Interviewer: The target is a putative glucan synthesis protein from Acetivibrio clariflavus, possibly just one domain of it, and the design is a 65-residue minibinder.

Target sequence: MEDRLSKISQLEKKYEFVLPLDYKEFISNHNGEDLERDTFYFRNSWGEEEDSVVHYFFLIDSENDYDDFESEYEFWVVDERLPKDVIPIARDPFGNLICISVSEDSYGKVLFWDHEKDDDECFSIIADSFTEFYNMLE

Starting design: SMRAVVLRRVERDQRRLVGPELADEEIANELADETLQFLAENPGAPADAYRAWIERKMRELLGLN

Modelled complex:
Amino acid sequence: MEDRLSKISQLEKKYEFVLPLDYKEFISNHNGEDLERDTFYFRNSWGEEEDSVVHYFFLIDSENDYDDFESEYEFWVVDERLPKDVIPIARDPFGNLICISVSEDSYGKVLFWDHEKDDDECFSIIADSFTEFYNMLE
Amino acid sequence: SMRAVVLRRVERDQRRLVGPELADEEIANELADETLQFLAENPGAPADAYRAWIERKMRELLGLN
């Protein structure tokens, strides 16, 4: 646990962001376990009710590139596919992302990124905090 | 569950592809099961690969070109 928290701090310093404490507590203790409750619901950018499912959370210092937090952050954010203040934390099986905002205006909000939508329509708010997001999983 | 979410999406996509009259519940269930297998065998597959695979498999199961 201390190694993961230290690694998270290194990432925060390297990439100049600060993750919410509730998310850091969760991810530092998560070992890629299958979720018993994995389904979430939200209102999408078109005003429709939508659902999805967490496929996996990105892990700190994963053995694999496909679910490694830093590798995913580099691909999506460093390579400018997503805004710099939107941090990917998980994916669904359909190519979309679950993210946490580190923007001052929306700090800690959990966002859904829809890879099939453009511009202002690609982000939807799932929850106001990681704790709320995790507790809503069914 | 992941299966339930996948099934609902497959049912929607099938209806959009062939219309509600030609949509087949047994094909949707089979495609959902095959999709779960694909995801287990291909962790980290990019969205493009997933979308291409499921469209191809759906057409195959529906007997389309």

How does the binder sit?

Designer: It has three helices, and each touches the target. Its V5, V6, R9 and Y50 gather around the target's F94, while its M2 and L39 lie against the target's H55. Two salt bridges join binder R8 to target D51 and binder R51 to target E116. The binder's S1 and M2 make backbone hydrogen bonds at one end, and its loop residues P43 and A47 rest on the target's Y66 and H115, respectively. All structures and binding changes here come from computer prediction, with nothing measured in a lab.

Interviewer: Each swap is in the binder, and each variant is compared with the best design so far, the reference. What does L62→R do?

Designer: It brings a large predicted gain and becomes the reference. Position 62, in helix 3, has no stable contact with the target as either leucine or arginine. Elsewhere, the binder's M2 reaches target P93, V5 reaches target T39, and A47 adds a backbone hydrogen bond to target H115. The effect may be an indirect change in seating, but the contacts don't show how it arises.

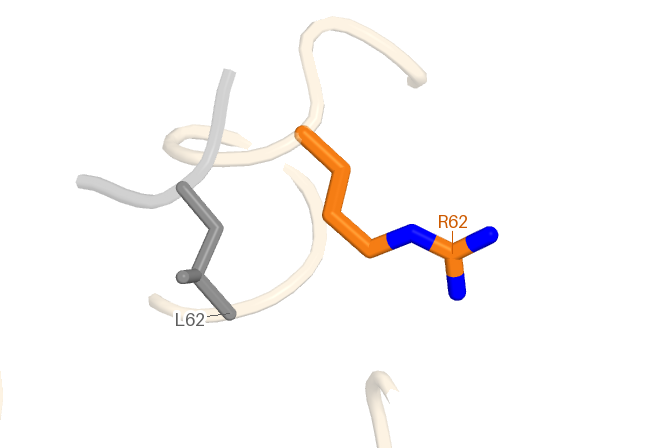
L62→R, with no target residue near enough to draw; close-ups show the old side chain in gray, the new one in orange and target residues in blue. The close-ups each come from a single predicted structure, whose polar contacts are dashed; the description keeps to bonds found in a majority of the models.

Interviewer: What about S1→H, at the start of the chain?

Designer: Computed binding goes down sharply. Serine makes a backbone hydrogen bond to the target's T39. Histidine instead lies against the target's D38 and hydrogen bonds to it and to the backbone of E138, while the binder's A47 loses its bond to target H115. Accommodating the ring may shift the binder at a cost the new bonds don't repay.

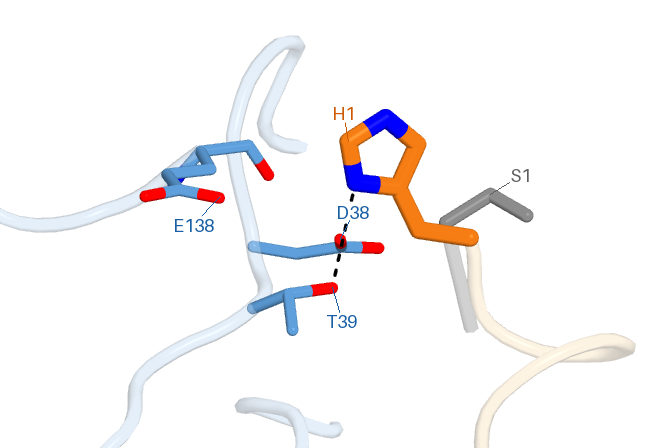
S1→H beside target D38, T39 and E138.

Interviewer: How do V6→I, Q14→M and A47→P fare together?

Designer: They come out ahead in the prediction, and all three join the reference. Isoleucine keeps valine's contact with target F94, offering the ring a slightly larger nonpolar group. Position 14 stays out of steady contact. Proline trades alanine's packing against target G95 and H115 for W76, retaining the backbone bond to H115, and binder A45 gains a backbone bond to target R91. Proline might stiffen the loop usefully, but no one swap can take the credit.

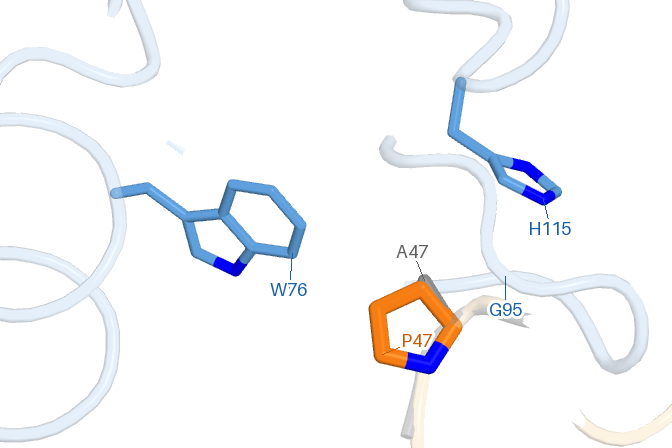
A47→P with target W76, G95 and H115.

Interviewer: And S1→G with R9→W and Y50→M?

Designer: That variant is predicted to bind much worse. Position 1 only grazes the target, before and after. In the reference, R9 forms a salt bridge with target E50, hydrogen bonds to the backbone of D51 and leans on F94; tryptophan keeps only the F94 contact. Methionine at 50 touches target P93 as well as F94, but lacks tyrosine's flat ring. The binder's M2, V5 and P43 also lose contacts, suggesting a broader disturbance that I can't assign to one swap.

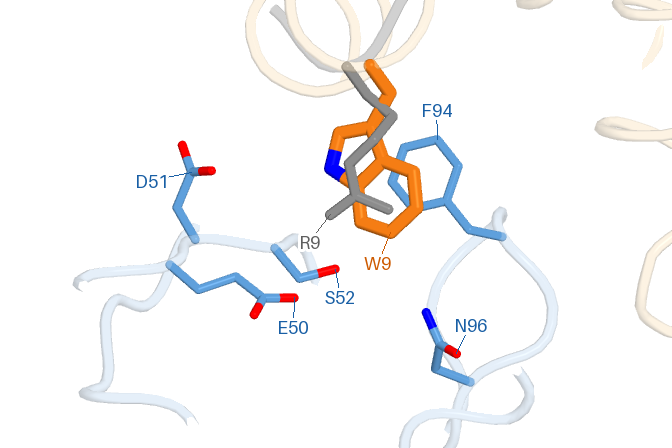
R9→W near target E50, D51 and F94.

Interviewer: What happens with V5→L, L39→N and P47→Y?

Designer: Predicted affinity falls steeply. The model can't place this variant reliably, so I have only the old contacts to go on. V5 nestles among the target's T39, S52, V53 and F94, L39 covers its H55 and P93, and P47 meets its W76. Larger residues at 5 and 47 could crowd the interface, and asparagine at 39 puts a polar group where leucine packs. Any of these could contribute.

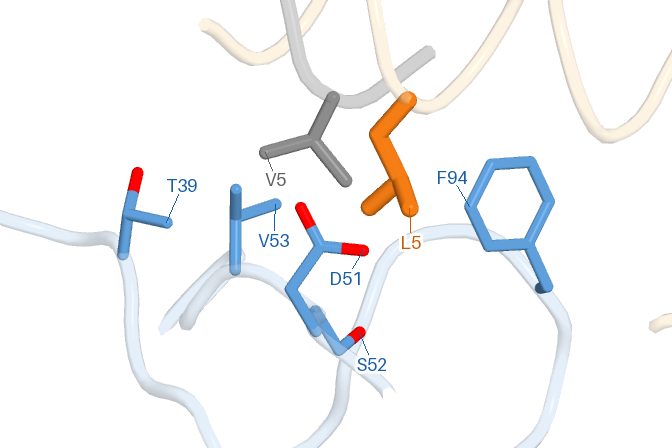
V5→L with target T39, S52, V53 and F94.

Interviewer: Take R9→N, P43→D and Y50→V.

Designer: This is a large predicted loss, with no dependable bound arrangement. R9 and Y50 both normally touch target F94, and their replacements are much shorter. P43 rests on target Y66 and makes a backbone bond to Y56; aspartate would bring a charge to that aromatic neighborhood. These are plausible costs, though the combination hides which matters.

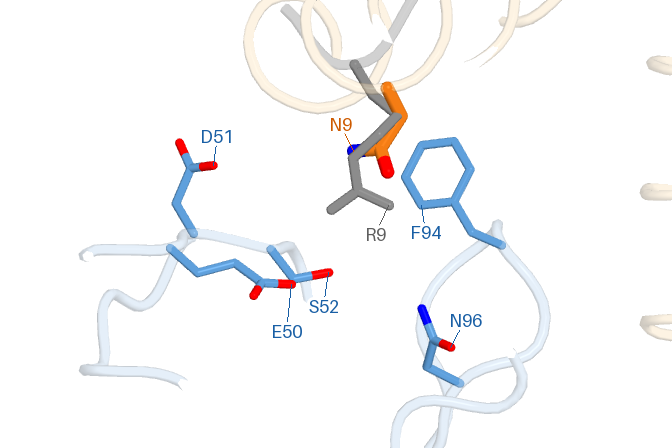
R9→N near target E50, D51 and F94.

Interviewer: What does Y50→R do by itself?

Designer: It comes out far behind in the prediction. Arginine keeps tyrosine's contact with target F94, adds packing against P93, and hydrogen bonds to H55 and the P93 backbone. But it also puts a positive charge near the target's R91. The binder's R9 loses its salt bridge, and A45 and P47 lose backbone bonds, though S1 regains one. I infer that an uncharged aromatic ring suits this site better, even with fewer partners.

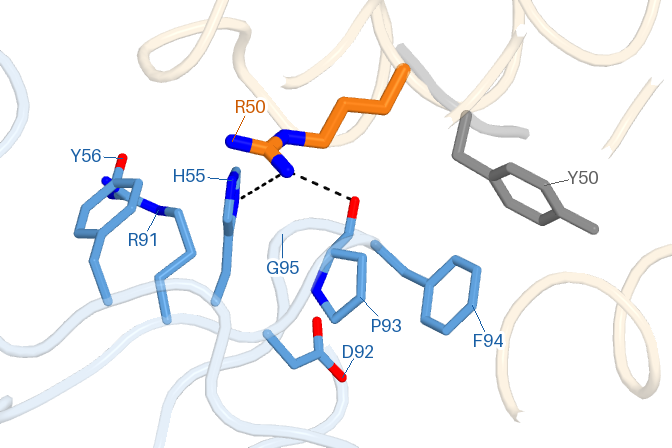
Y50→R among target H55, R91, P93 and F94.

Interviewer: And its neighbor, R51→Q?

Designer: Computed binding goes down a long way. Arginine in helix 3 pairs with the target's E116, whereas the shorter, neutral glutamine only brushes H115 and E116. The binder's P47 also loses its backbone bond to target H115. The salt bridge may help hold this whole edge in place.

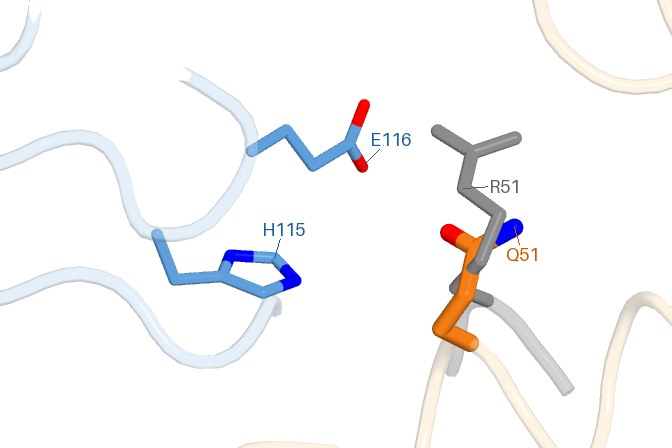
R51→Q beside target H115 and E116.

Interviewer: Suppose P46→G, Y50→E and R51→Q are combined.

Designer: The variant is predicted to bind far worse. Its placement is too uncertain to describe new contacts. P46 only skims target R91, but glycine could loosen the binder's loop. Glutamate removes the ring that meets target F94, and glutamine removes the charge facing E116. Since R51→Q alone gives a large predicted loss, this says little about the other two.

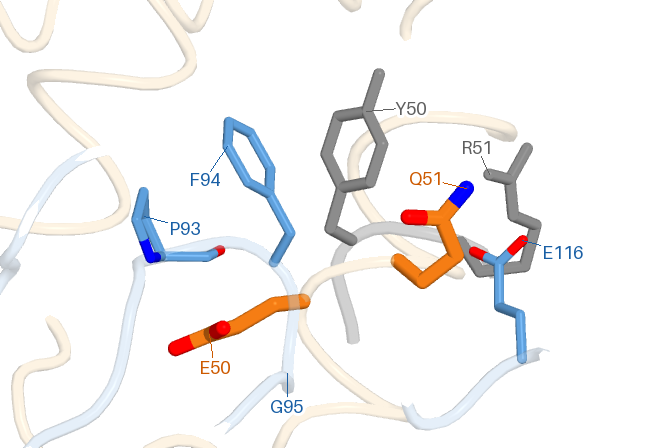
Y50→E and R51→Q with target P93, F94, G95 and E116.

Interviewer: Back in helix 1, what about I6→Y?

Designer: Predicted affinity falls heavily, and the model finds no convincing way to dock the binder. Both valine and isoleucine fit against target F94 from this position. Tyrosine is much longer and ends in a hydroxyl, so the likely reading is that the space suits a compact nonpolar side chain.

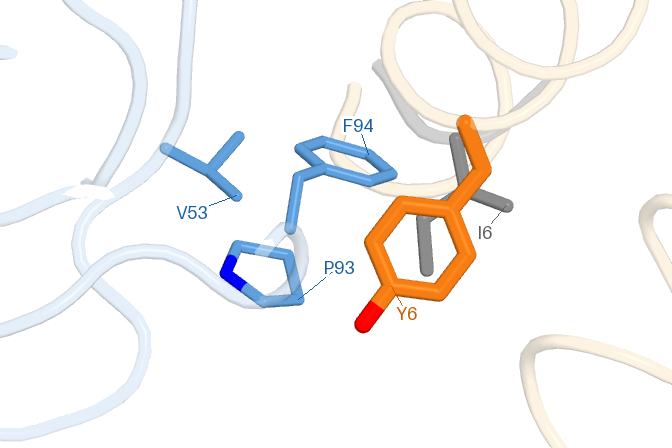
I6→Y near target V53, P93 and F94.

Interviewer: How about L22→K, T35→V and P47→A?

Designer: Computed binding is about level, so the reference stays. Positions 22, in a loop, and 35, in helix 2, have no lasting target contact before or after. Alanine at 47 leaves the target's W76 and returns to G95 and H115, keeping the backbone bond to H115, while binder A45 loses its bond to target R91. Either alanine or proline seems workable, although the accompanying swaps could mask a difference.

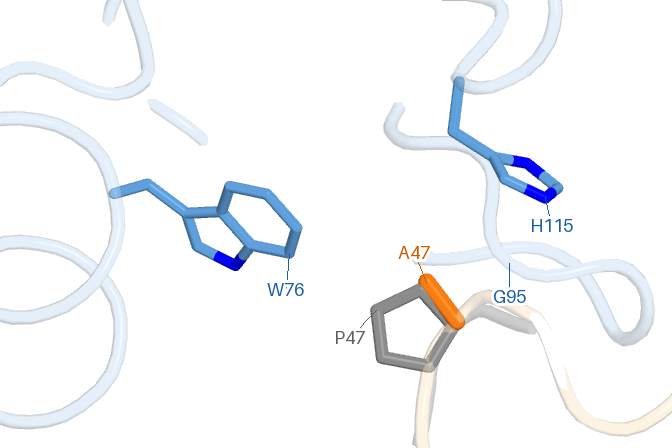
P47→A with target W76, G95 and H115.

Interviewer: What comes of R8→Q?

Designer: Predicted affinity is essentially unchanged, and the swap isn't kept. The salt bridge to target D51 dwindles to a glancing touch. The binder's R9 also loses its bridge to target E50, and L39 its contact with H55. The D51 pairing appears dispensable, perhaps because water competes well for these charges.

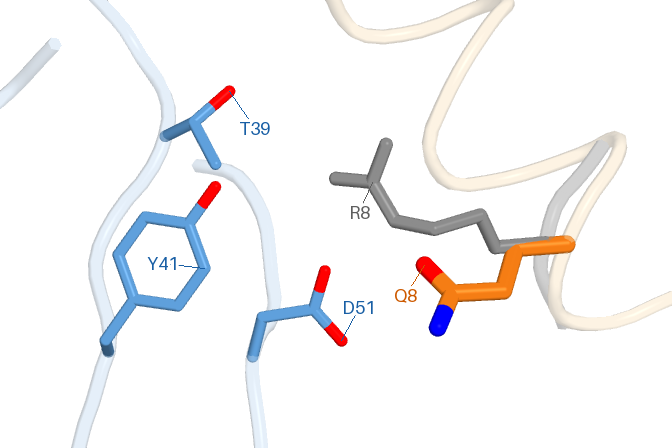
R8→Q near target T39, Y41 and D51.

Interviewer: And R51→E?

Designer: That one comes out behind in the prediction. A negative charge now sits near the target's E116, replacing attraction with likely repulsion, and the binder's R9, L39 and A45 each lose a contact. Both replacements at 51 point to the value of arginine's salt bridge. The contacts don't explain why reversing the charge costs less in the prediction than neutralizing it.

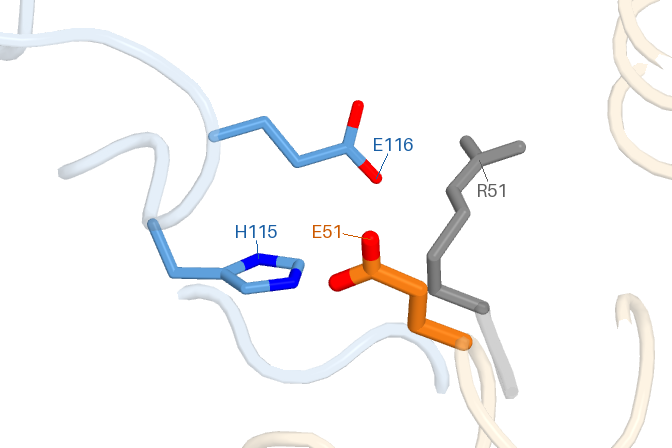
R51→E beside target H115 and E116.

Interviewer: What does R9→A do?

Designer: It makes no clear difference to computed binding, and the reference keeps arginine. Alanine still touches target F94, but gives up the salt bridge to E50 and the hydrogen bond to the D51 backbone. Binder A45 loses its bond to target R91 too. So R9's polar contacts look optional, and their removal alone probably doesn't account for the predicted losses in the variants carrying tryptophan or asparagine here.

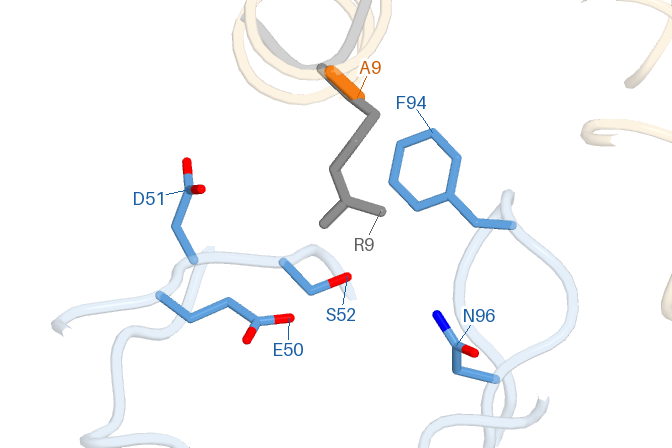
R9→A near target E50, D51 and F94.

Interviewer: How does V5→H fare?

Designer: It gives a large predicted loss. Histidine keeps valine's contacts with the target's S52, V53 and F94, but leaves T39 to lie against D51 and hydrogen bond with it. The binder's R9 loses both polar contacts, and L39 comes off target H55. A bigger, polar ring probably fits poorly where valine sits snugly. A size limit would also be consistent with the variant containing leucine here, though that has other swaps.

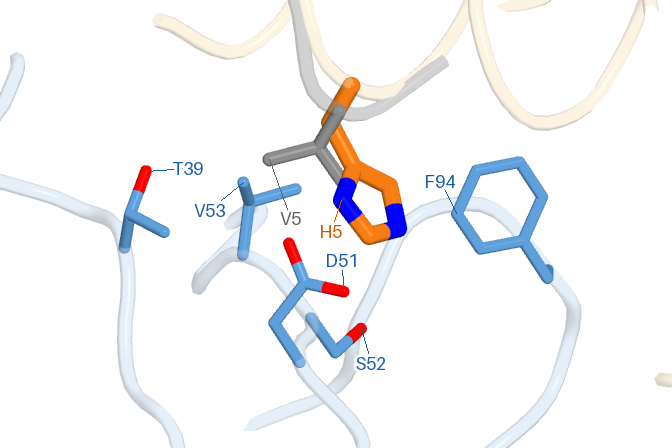
V5→H among target D51, S52, V53 and F94.

Interviewer: And T35→Y?

Designer: Computed binding goes up, and this becomes the reference. Neither threonine nor valine makes steady contact from this spot in helix 2. Tyrosine reaches the target's P93, packing against it and hydrogen bonding to its backbone. Aromatic rings pair well with proline, and that added contact plausibly outweighs the loss of binder R9's salt bridge and A45's backbone bond.

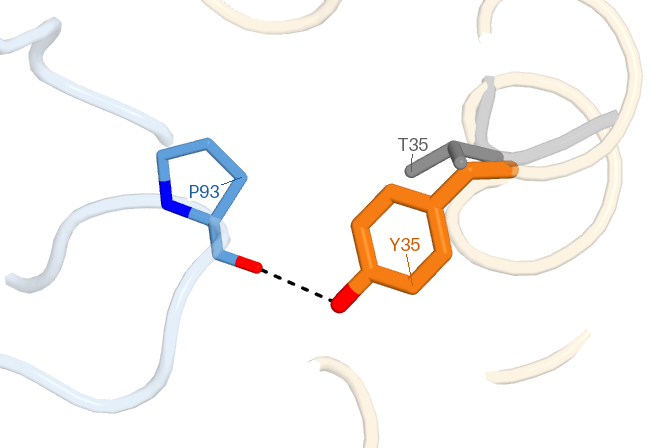
T35→Y beside target P93.

Interviewer: Which design is best overall?

Designer: The one carrying V6→I, Q14→M, T35→Y, A47→P and L62→R. It is predicted to bind far better than the starting design, and the model is confident about its interface.

Final design: SMRAVILRRVERDMRRLVGPELADEEIANELADEYLQFLAENPGAPPDAYRAWIERKMRELRGLN

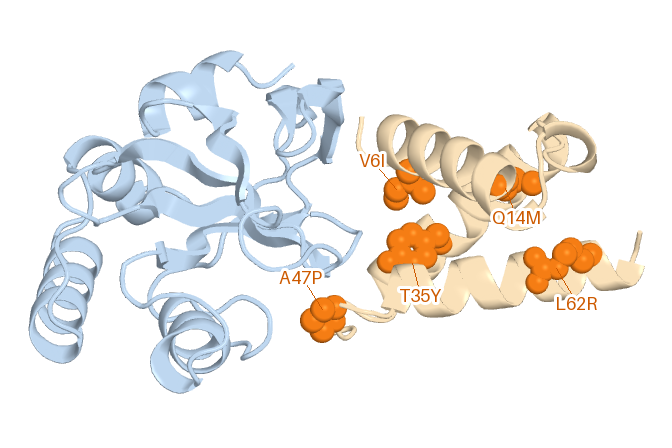
The final complex, with the target in pale blue, the binder in pale orange and side chains changed from the start as orange spheres.

Interviewer: So what does this target want from a binder?

Designer: The predictions favor close packing around its P93 and F94. On the binder, that means valine at 5, a compact nonpolar residue such as isoleucine at 6, and tyrosines at 35 and 50. M2 and L39 cover the target's H55 and P93, and P43 and P47 meet its Y66 and W76, though none of those four is tested alone and alanine seems acceptable at 47. Among charges, the predictions favor arginine at 51, facing target E116, and at 62 for reasons that remain unclear; the salt bridges from 8 and 9 each appear expendable. They argue against bulky rings at 1, 5 and 6, a positive charge at 50 near the target's R91, and glutamine or glutamate at 51. An extra hydrogen bond seems to help only when the side chain making it also fits.